Interviewer: What is the target, and where does the binder sit?

Designer: It is the 3-hydroxyacyl-[acyl-carrier-protein] dehydratase of Anaeroplasma, or possibly one domain of it. The site spans its N-terminus, a strand with the adjoining loop, and the end of a helix. An 85-residue minibinder meets it mainly through the binder's second helix. Every structure and effect described here is computed, not measured.

Interviewer: The target sequence is: MLYNKEDIKRIIPHREPMLLLDEILEVNVLEDGNIIVKGKKTFTGEEDFFKGHFPNLPVVPGVLVLEAIAQTGAVYCLSLEENKGKNVFLVGADNIKWRRSILPKEEVYITITQGRVRHGLGKAHGEAYVDGCLACQADLVVAIR

The starting binder is: SEEERAEFQAKMKKRILTLKKELPKIFEKGLSEKERKRKMRVAEAKMKVLNAPKKKMSPSLKKNLKKAKRLLKKARKELKRRRSQ

This is the structural model for those sequences.
Amino acid sequence: MLYNKEDIKRIIPHREPMLLLDEILEVNVLEDGNIIVKGKKTFTGEEDFFKGHFPNLPVVPGVLVLEAIAQTGAVYCLSLEENKGKNVFLVGADNIKWRRSILPKEEVYITITQGRVRHGLGKAHGEAYVDGCLACQADLVVAIR
Amino acid sequence: SEEERAEFQAKMKKRILTLKKELPKIFEKGLSEKERKRKMRVAEAKMKVLNAPKKKMSPSLKKNLKKAKRLLKKARKELKRRRSQ
Repeated sequence: MLYNKEDIKRIIPHREPMLLLDEILEVNVLEDGNIIVKGKKTFTGEEDFFKGHFPNLPVVPGVLVLEAIAQTGAVYCLSLEENKGKNVFLVGADNIKWRRSILPKEEVYITITQGRVRHGLGKAHGEAYVDGCLACQADLVVAIR
Repeated sequence: SEEERAEFQAKMKKRILTLKKELPKIFEKGLSEKERKRKMRVAEAKMKVLNAPKKKMSPSLKKNLKKAKRLLKKARKELKRRRSQ
């Protein structure tokens, strides 16, 4: 484990109920210079949004899975000295697919692969897995300013 | 936890050592200028990744990280010297 929840709170501004990460497992540099970031989240079932999504069938909202993927990349970006004091904004998302529902108490394993940030813009590919199966994928464009 | 902290220190120690060993390999024989630039870019990225959690590092690891930074600076200067030839 690279960052626990206290470390994440020191790096990104997100707080409950919108802090959607439990830990960052690792950050590695690939042979092409791209960065891969691995994160983890378990939704407990006690989160307030389950009251409305859905009252008799708790399912993690797909947009919050996408947000968890984005926060994983943001931890890496904002952990860098060069980005101290900046913000990360999600400015685009493409090729989004939700391939299965995510239920309370399921461990969500997140990977995000990021290329170089140029002129404050970066592209990334994110995935979320449950039990080794792809649950969500997205191509993201982020702005750091 | 004490176990969690010890695992972090050990993992970071291995990564810093690996980076130190990779730096002279940027200049091994048979590499093109393009390959050297790519390896330098990767080394720079690895340094940034290691530097990010430095507040969690022991004092001895922080000293080791600073030594790796000096080696990286020397490698950067050597790469520039070769391009000016």

Round one is F8I+V42K+K56M. Binder F8, in the first helix, rests on target L2. In the second, V42 grazes the target around V29, while K56 bonds to target L2's backbone and pairs with D7. Suppose these substitutions were present. Would predicted binding be poorer?

Designer: Yes, far poorer, and no reliable pose emerges. Methionine cannot keep lysine's salt bridge, which may contribute.

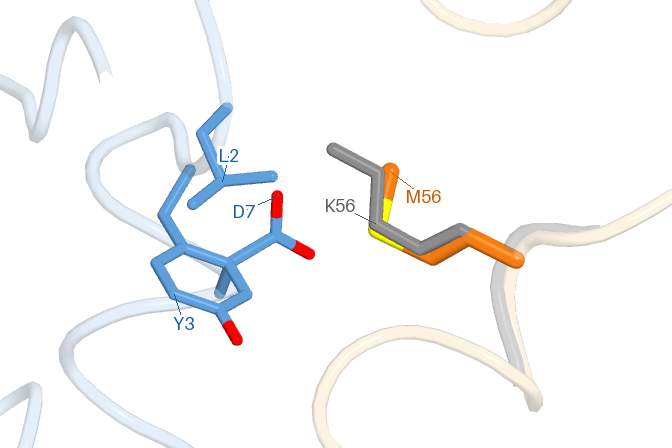
K56M is overlaid on the earlier pose near target L2, Y3 and D7, with the old side chain gray, the new orange and target residues blue. Dashes in these pictures mark polar contacts in a single prediction; a bond that most other predictions lack is treated as absent in the text.

Interviewer: Binder E4, in the first helix, touches target M1, and K46, in the second, lies against target V29. Which way does affinity move with E4K+K46R?

Designer: Sharply downward, in the prediction. The binder's placement is uncertain, so contacts cannot tell us whether the charge reversal or the bulkier arginine matters.

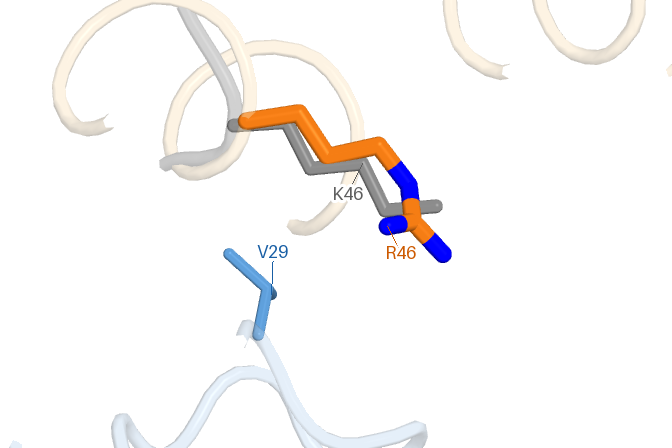
K46R is shown beside target V29.

Interviewer: Still in the starting design, V42 brushes target V29 through E31 and G33, A52 touches target S79, and K55 has no lasting partner. Would V42I+A52M+K55R be a stronger or weaker candidate?

Designer: Stronger, the prediction suggests, making it the best design so far. M52 nestles against target Y3, V27, Y76 and S79, with a backbone hydrogen bond to Y3. I42 remains peripheral, and R55 lies against target R10 despite their like charges. Methionine plausibly fills a largely hydrophobic patch beyond alanine's reach, though its effect is not isolated.

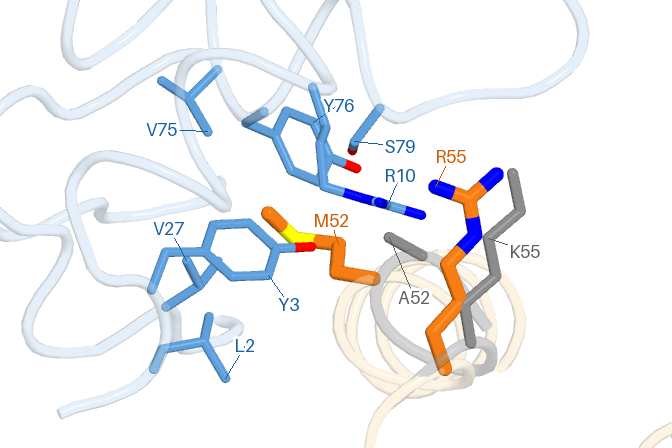
A52M+K55R is shown with target Y3, R10, V27, Y76 and S79.

Interviewer: In that design, F8 skims target L2 and R41 rests against target R116. How would you characterise the impact of F8K+R41K on the bound state?

Designer: The modelled complex is destabilised. K8 only brushes target M1, and K41 bonds to target D32's backbone, while M52 loses its bond to target Y3. Lysine may be a poor replacement for arginine's flat guanidinium group against target R116.

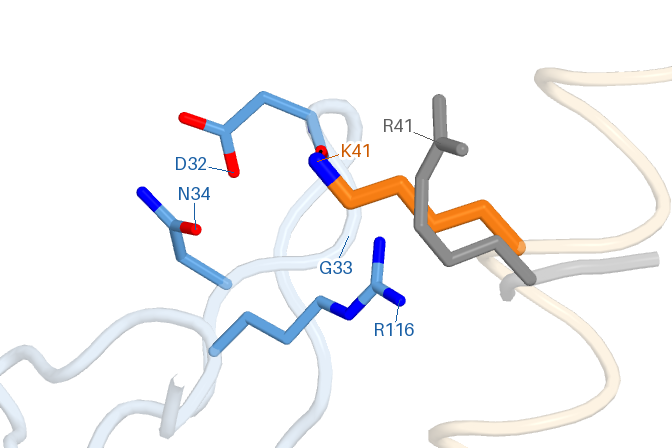
R41K is shown with target D32, G33, N34 and R116.

Interviewer: Midway along the second helix, A45 meets target V29 and V49 meets target V27. Is the binder worse after A45L+V49Y than the best design so far?

Designer: Yes, it is predicted to bind much worse, without a dependable pose. Enlarging both side chains, a helical turn apart, may crowd the target's strand.

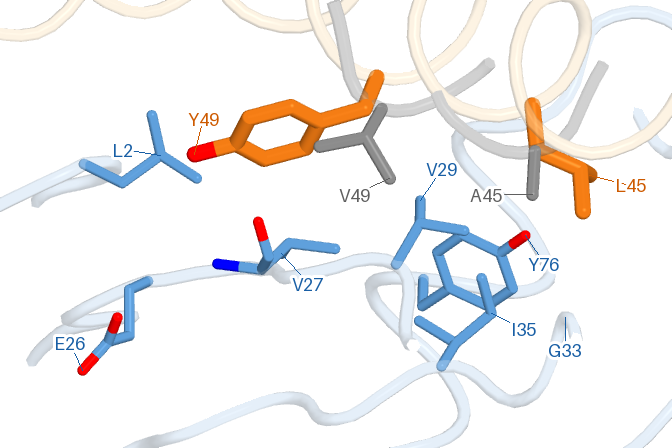
A45L+V49Y is shown with target V27, V29, I35 and Y76.

Interviewer: Binder R38 bonds to target E31's backbone, R41 meets target R116, and M52 occupies the hydrophobic patch. Suppose R38E+R41M+M52H were present. Would binding be poorer?

Designer: Yes, far poorer by prediction, with no trustworthy placement. Glutamate may be repelled by the target's acidic E31 and D32, and the more polar histidine may suit the patch less well.

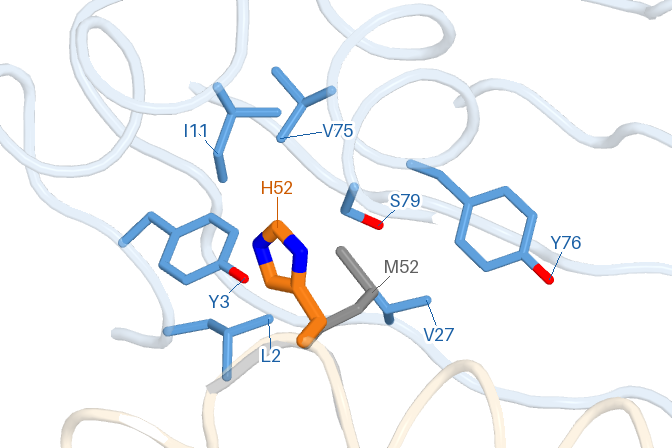
M52H is overlaid on the earlier pose among target Y3, V27, Y76 and S79.

Interviewer: Binder K48 lies along target L80 and forms a salt bridge with E82, while V49 touches target V27. Which way does affinity move with K48R+V49I?

Designer: Predicted affinity falls steeply, and the pose is unresolved. Both substitutions preserve chemical character, so shape or size may be limiting at one or both positions.

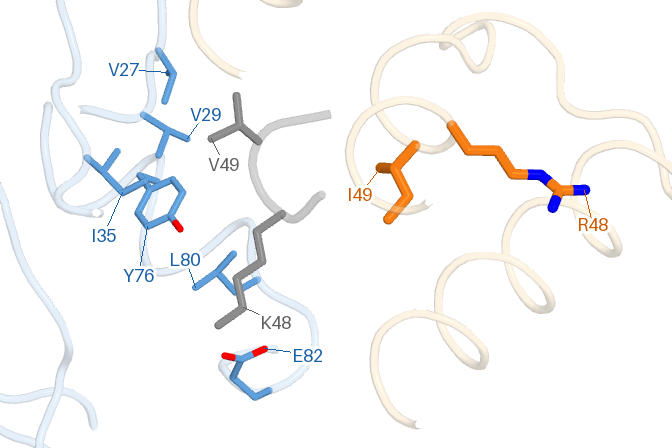
K48R+V49I is overlaid on the earlier pose near target V27, V29, L80 and E82.

Interviewer: With R38 bonding to target E31's backbone and A45 on target V29, would R38K+A45N be a stronger or weaker candidate?

Designer: Stronger, as modelled, and both substitutions carry forward. K38 rests on target D32. N45 keeps the contact with target V29, adds I35 and hydrogen-bonds to G33's backbone. A compact amide may supply a polar anchor that neither alanine nor leucine can, although K38 could share the credit.

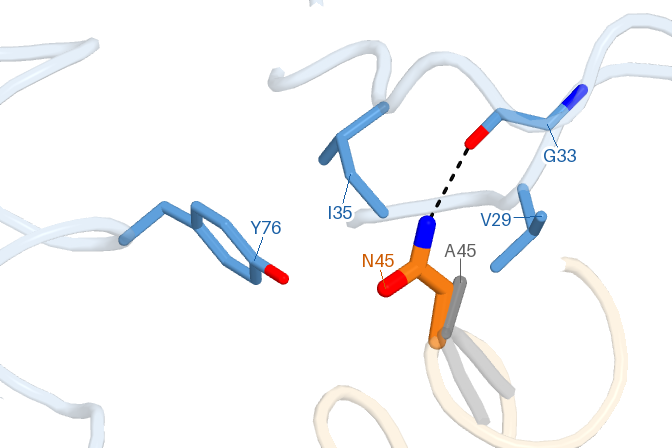
A45N is shown with target V29, G33, I35 and Y76.

Interviewer: Binder I42 grazes the target around L30, and M52 spans target Y3, V27, Y76 and S79. What does I42H+M52S do to the bound state?

Designer: It is greatly destabilised in the prediction. Yet H42 touches target V29 and bonds to L30's backbone, while S52 hydrogen-bonds to target Y3 and S79. These bonds apparently cannot compensate for packing lost at position 52 and elsewhere.

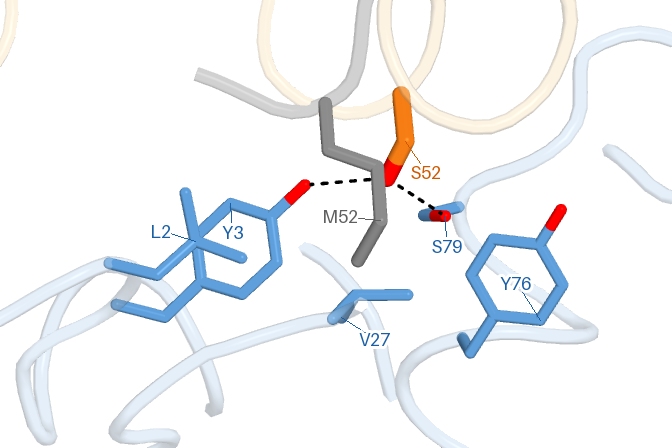
M52S is shown with target Y3, V27, Y76 and S79.

Interviewer: In the best design so far, R41 bonds to target N34 and D32's backbone, and touches G33 and R116. Binder K48 pairs with target E82, and R55 meets target R10. Is binding worse after R41K+K48Y+R55F?

Designer: Yes, it is expected to be far worse, with no credible pose. Losing the salt bridge and arginine's branched hydrogen bonding could both contribute.

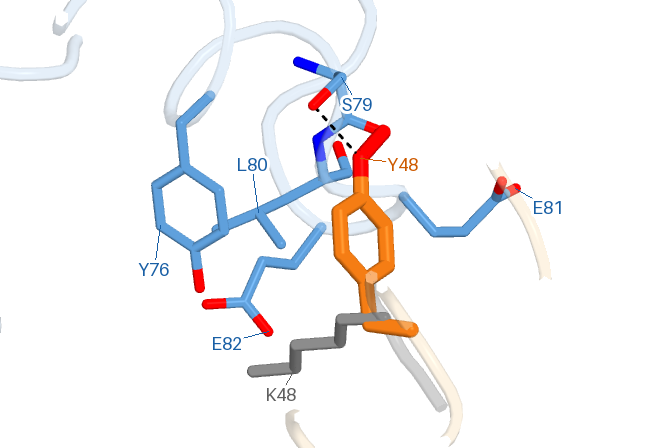
K48Y is shown with target Y76, L80 and E82.

Interviewer: Binder K38 touches target D32, R41 holds the same loop, and V49 sits on target V27. Suppose K38E+R41Q+V49P were present. Would this be a poorer binder?

Designer: Yes, a much poorer one by prediction, and its position is uncertain. Proline probably disturbs the helix, while the other substitutions remove positive charge facing an acidic loop.

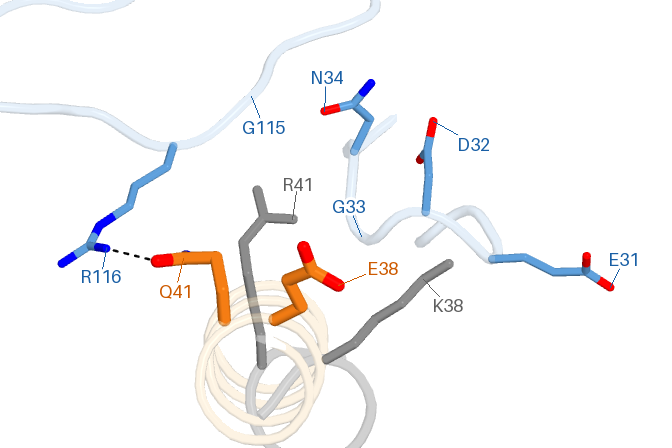
K38E+R41Q is shown with target E31, D32, N34 and R116.

Interviewer: From the binder's first helix, R15 hydrogen-bonds to target N28, while I42 only skims the target near L30. Where does affinity go with R15L+I42L?

Designer: Far downward, as computed, leaving no convincing pose. Leucine cannot make R15's hydrogen bond, so the first helix may lose its tether.

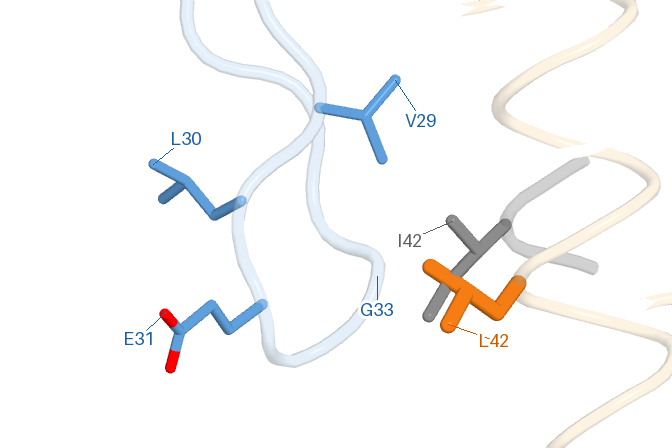
I42L is shown with target V29, L30, E31 and G33.

Interviewer: Binder K38 lies on target D32, and R55 on target R10. Would K38R+R55M make a stronger or weaker candidate?

Designer: Weaker, it seems from the prediction. R38 gains a salt bridge and a backbone hydrogen bond with target E31, and M55 moves onto target L2. However, binder K56 loses its bonds to target L2 and D7, which may outweigh those gains.

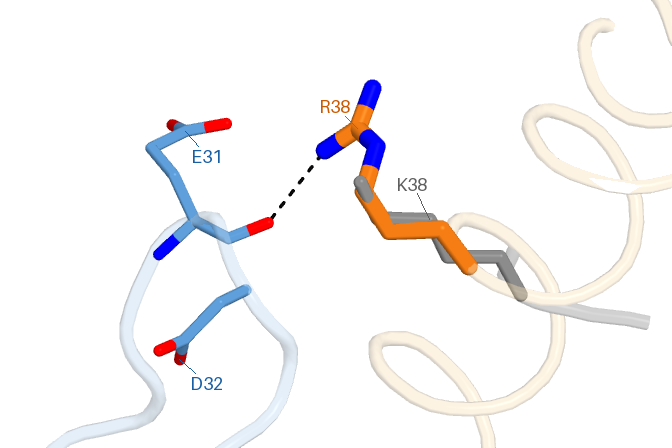
K38R is shown beside target E31 and D32.

Interviewer: Binder R15 bonds to target N28, R41 to target D32 and N34, and P53 rests on target L2. How does R15F+R41I+P53M affect the bound state?

Designer: The computed complex is strongly destabilised. M53 reaches target L2, Y3 and V27, but F15 hardly meets the strand and I41 has no stable contact. Extra hydrophobic packing seems unable to replace the arginines' hydrogen bonds.

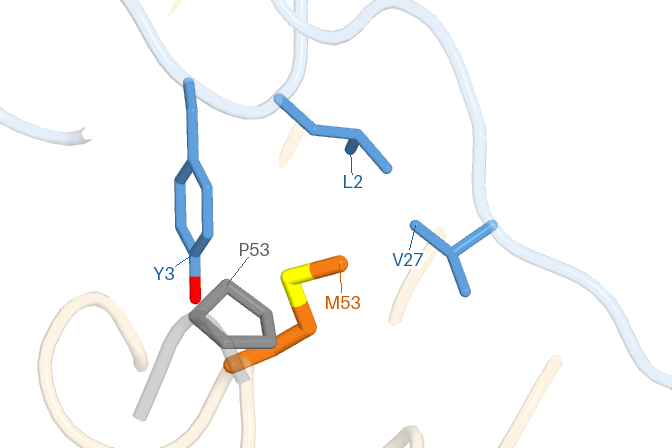
P53M is shown with target L2, Y3 and V27.

Interviewer: Binder R41 holds the target's D32 loop, and K48 engages target L80 and E82. Is R41P+K48R worse than the best design so far?

Designer: Yes, predicted binding is far worse. P41 loses hold of the loop and may distort the helix. R48 still touches target L80 but lacks the E82 salt bridge, suggesting that positive charge alone is insufficient there.

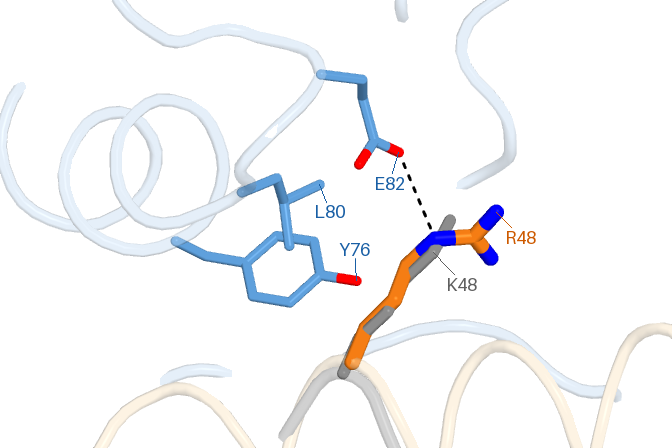
K48R is shown with target Y76, L80 and E82.

Interviewer: Binder P53 touches target L2, while K56 bonds to that residue's backbone and pairs with target D7. Suppose P53G+K56R were present. Would binding be poorer?

Designer: No, it is predicted to be better, and this becomes the best design so far. G53 scarcely touches target L2, and R56 gives up the salt bridge but bonds to the backbones of target M1 and L2. M52 adds contact with target L2, and R15 bonds to target V27's backbone. Removing proline's rigid ring may let this segment settle against the target's N-terminus, though arginine could matter as much.

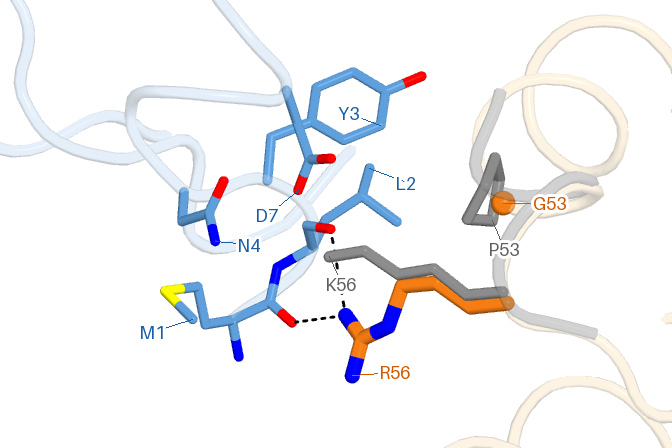
P53G+K56R is shown with target M1, L2, Y3, N4 and D7.

Interviewer: Binder K38 touches target D32, and M52 now covers target L2, Y3, V27, Y76 and S79. Which way does affinity move with K38R+M52L?

Designer: Downward, by prediction. R38 bonds to target E31's backbone. L52 keeps its backbone bond to target Y3 but stops packing against Y3 and S79. Branched leucine may lack methionine's reach, although R38 could also contribute.

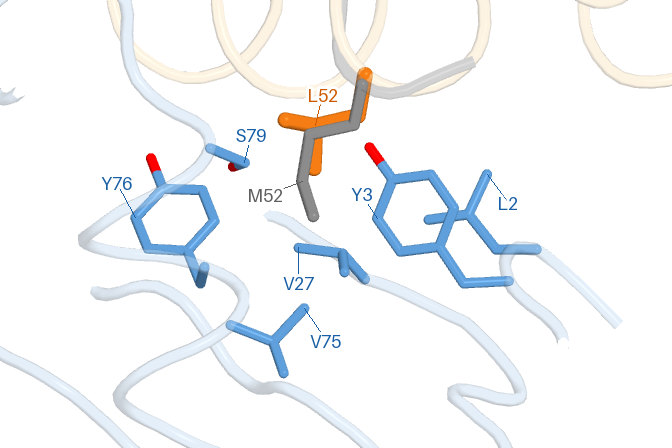
M52L is shown with target L2, Y3, V27, Y76 and S79.

Interviewer: Which design is best overall?

Designer: The one carrying R38K+V42I+A45N+A52M+P53G+K55R+K56R. It is predicted to bind far better than the start, with a confidently modelled interface.

Its sequence is: SEEERAEFQAKMKKRILTLKKELPKIFEKGLSEKERKKKMRIAENKMKVLNMGKRRMSPSLKKNLKKAKRLLKKARKELKRRRSQ

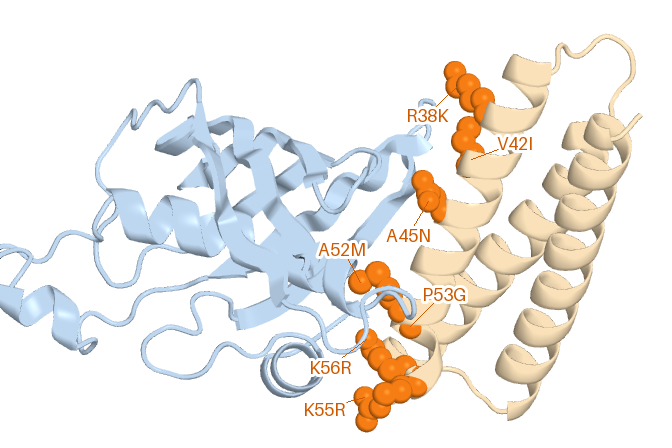
The whole final complex shows the target in pale blue and the binder in pale orange, with side chains that differ from the start as orange spheres.

Interviewer: What does this target want from a binder?

Designer: The predictions favor a hydrophobic centre flanked by polar anchors, though substitutions always come in groups, so individual preferences are inferred. At the centre, they favor long, flexible M52 against target Y3 and Y76, with compact V49 on target V27 and K46 on target V29.

Around it, they favor side chains that hydrogen-bond to the target's backbone: R15 to V27, R41 to D32, N45 to G33, and R56 to M1 and L2. Binder K48 supplies the salt bridge to target E82. Binder K38, I42, G53 and R55 accompany improvements, but their own roles are less clear.

The predictions disfavor replacing the arginines at binder positions 15 and 41, acidic residues at 38, proline at 41 or 49, extra bulk at 48 or 49, and short or polar side chains at 52. Even conservative substitutions at these positions call for caution.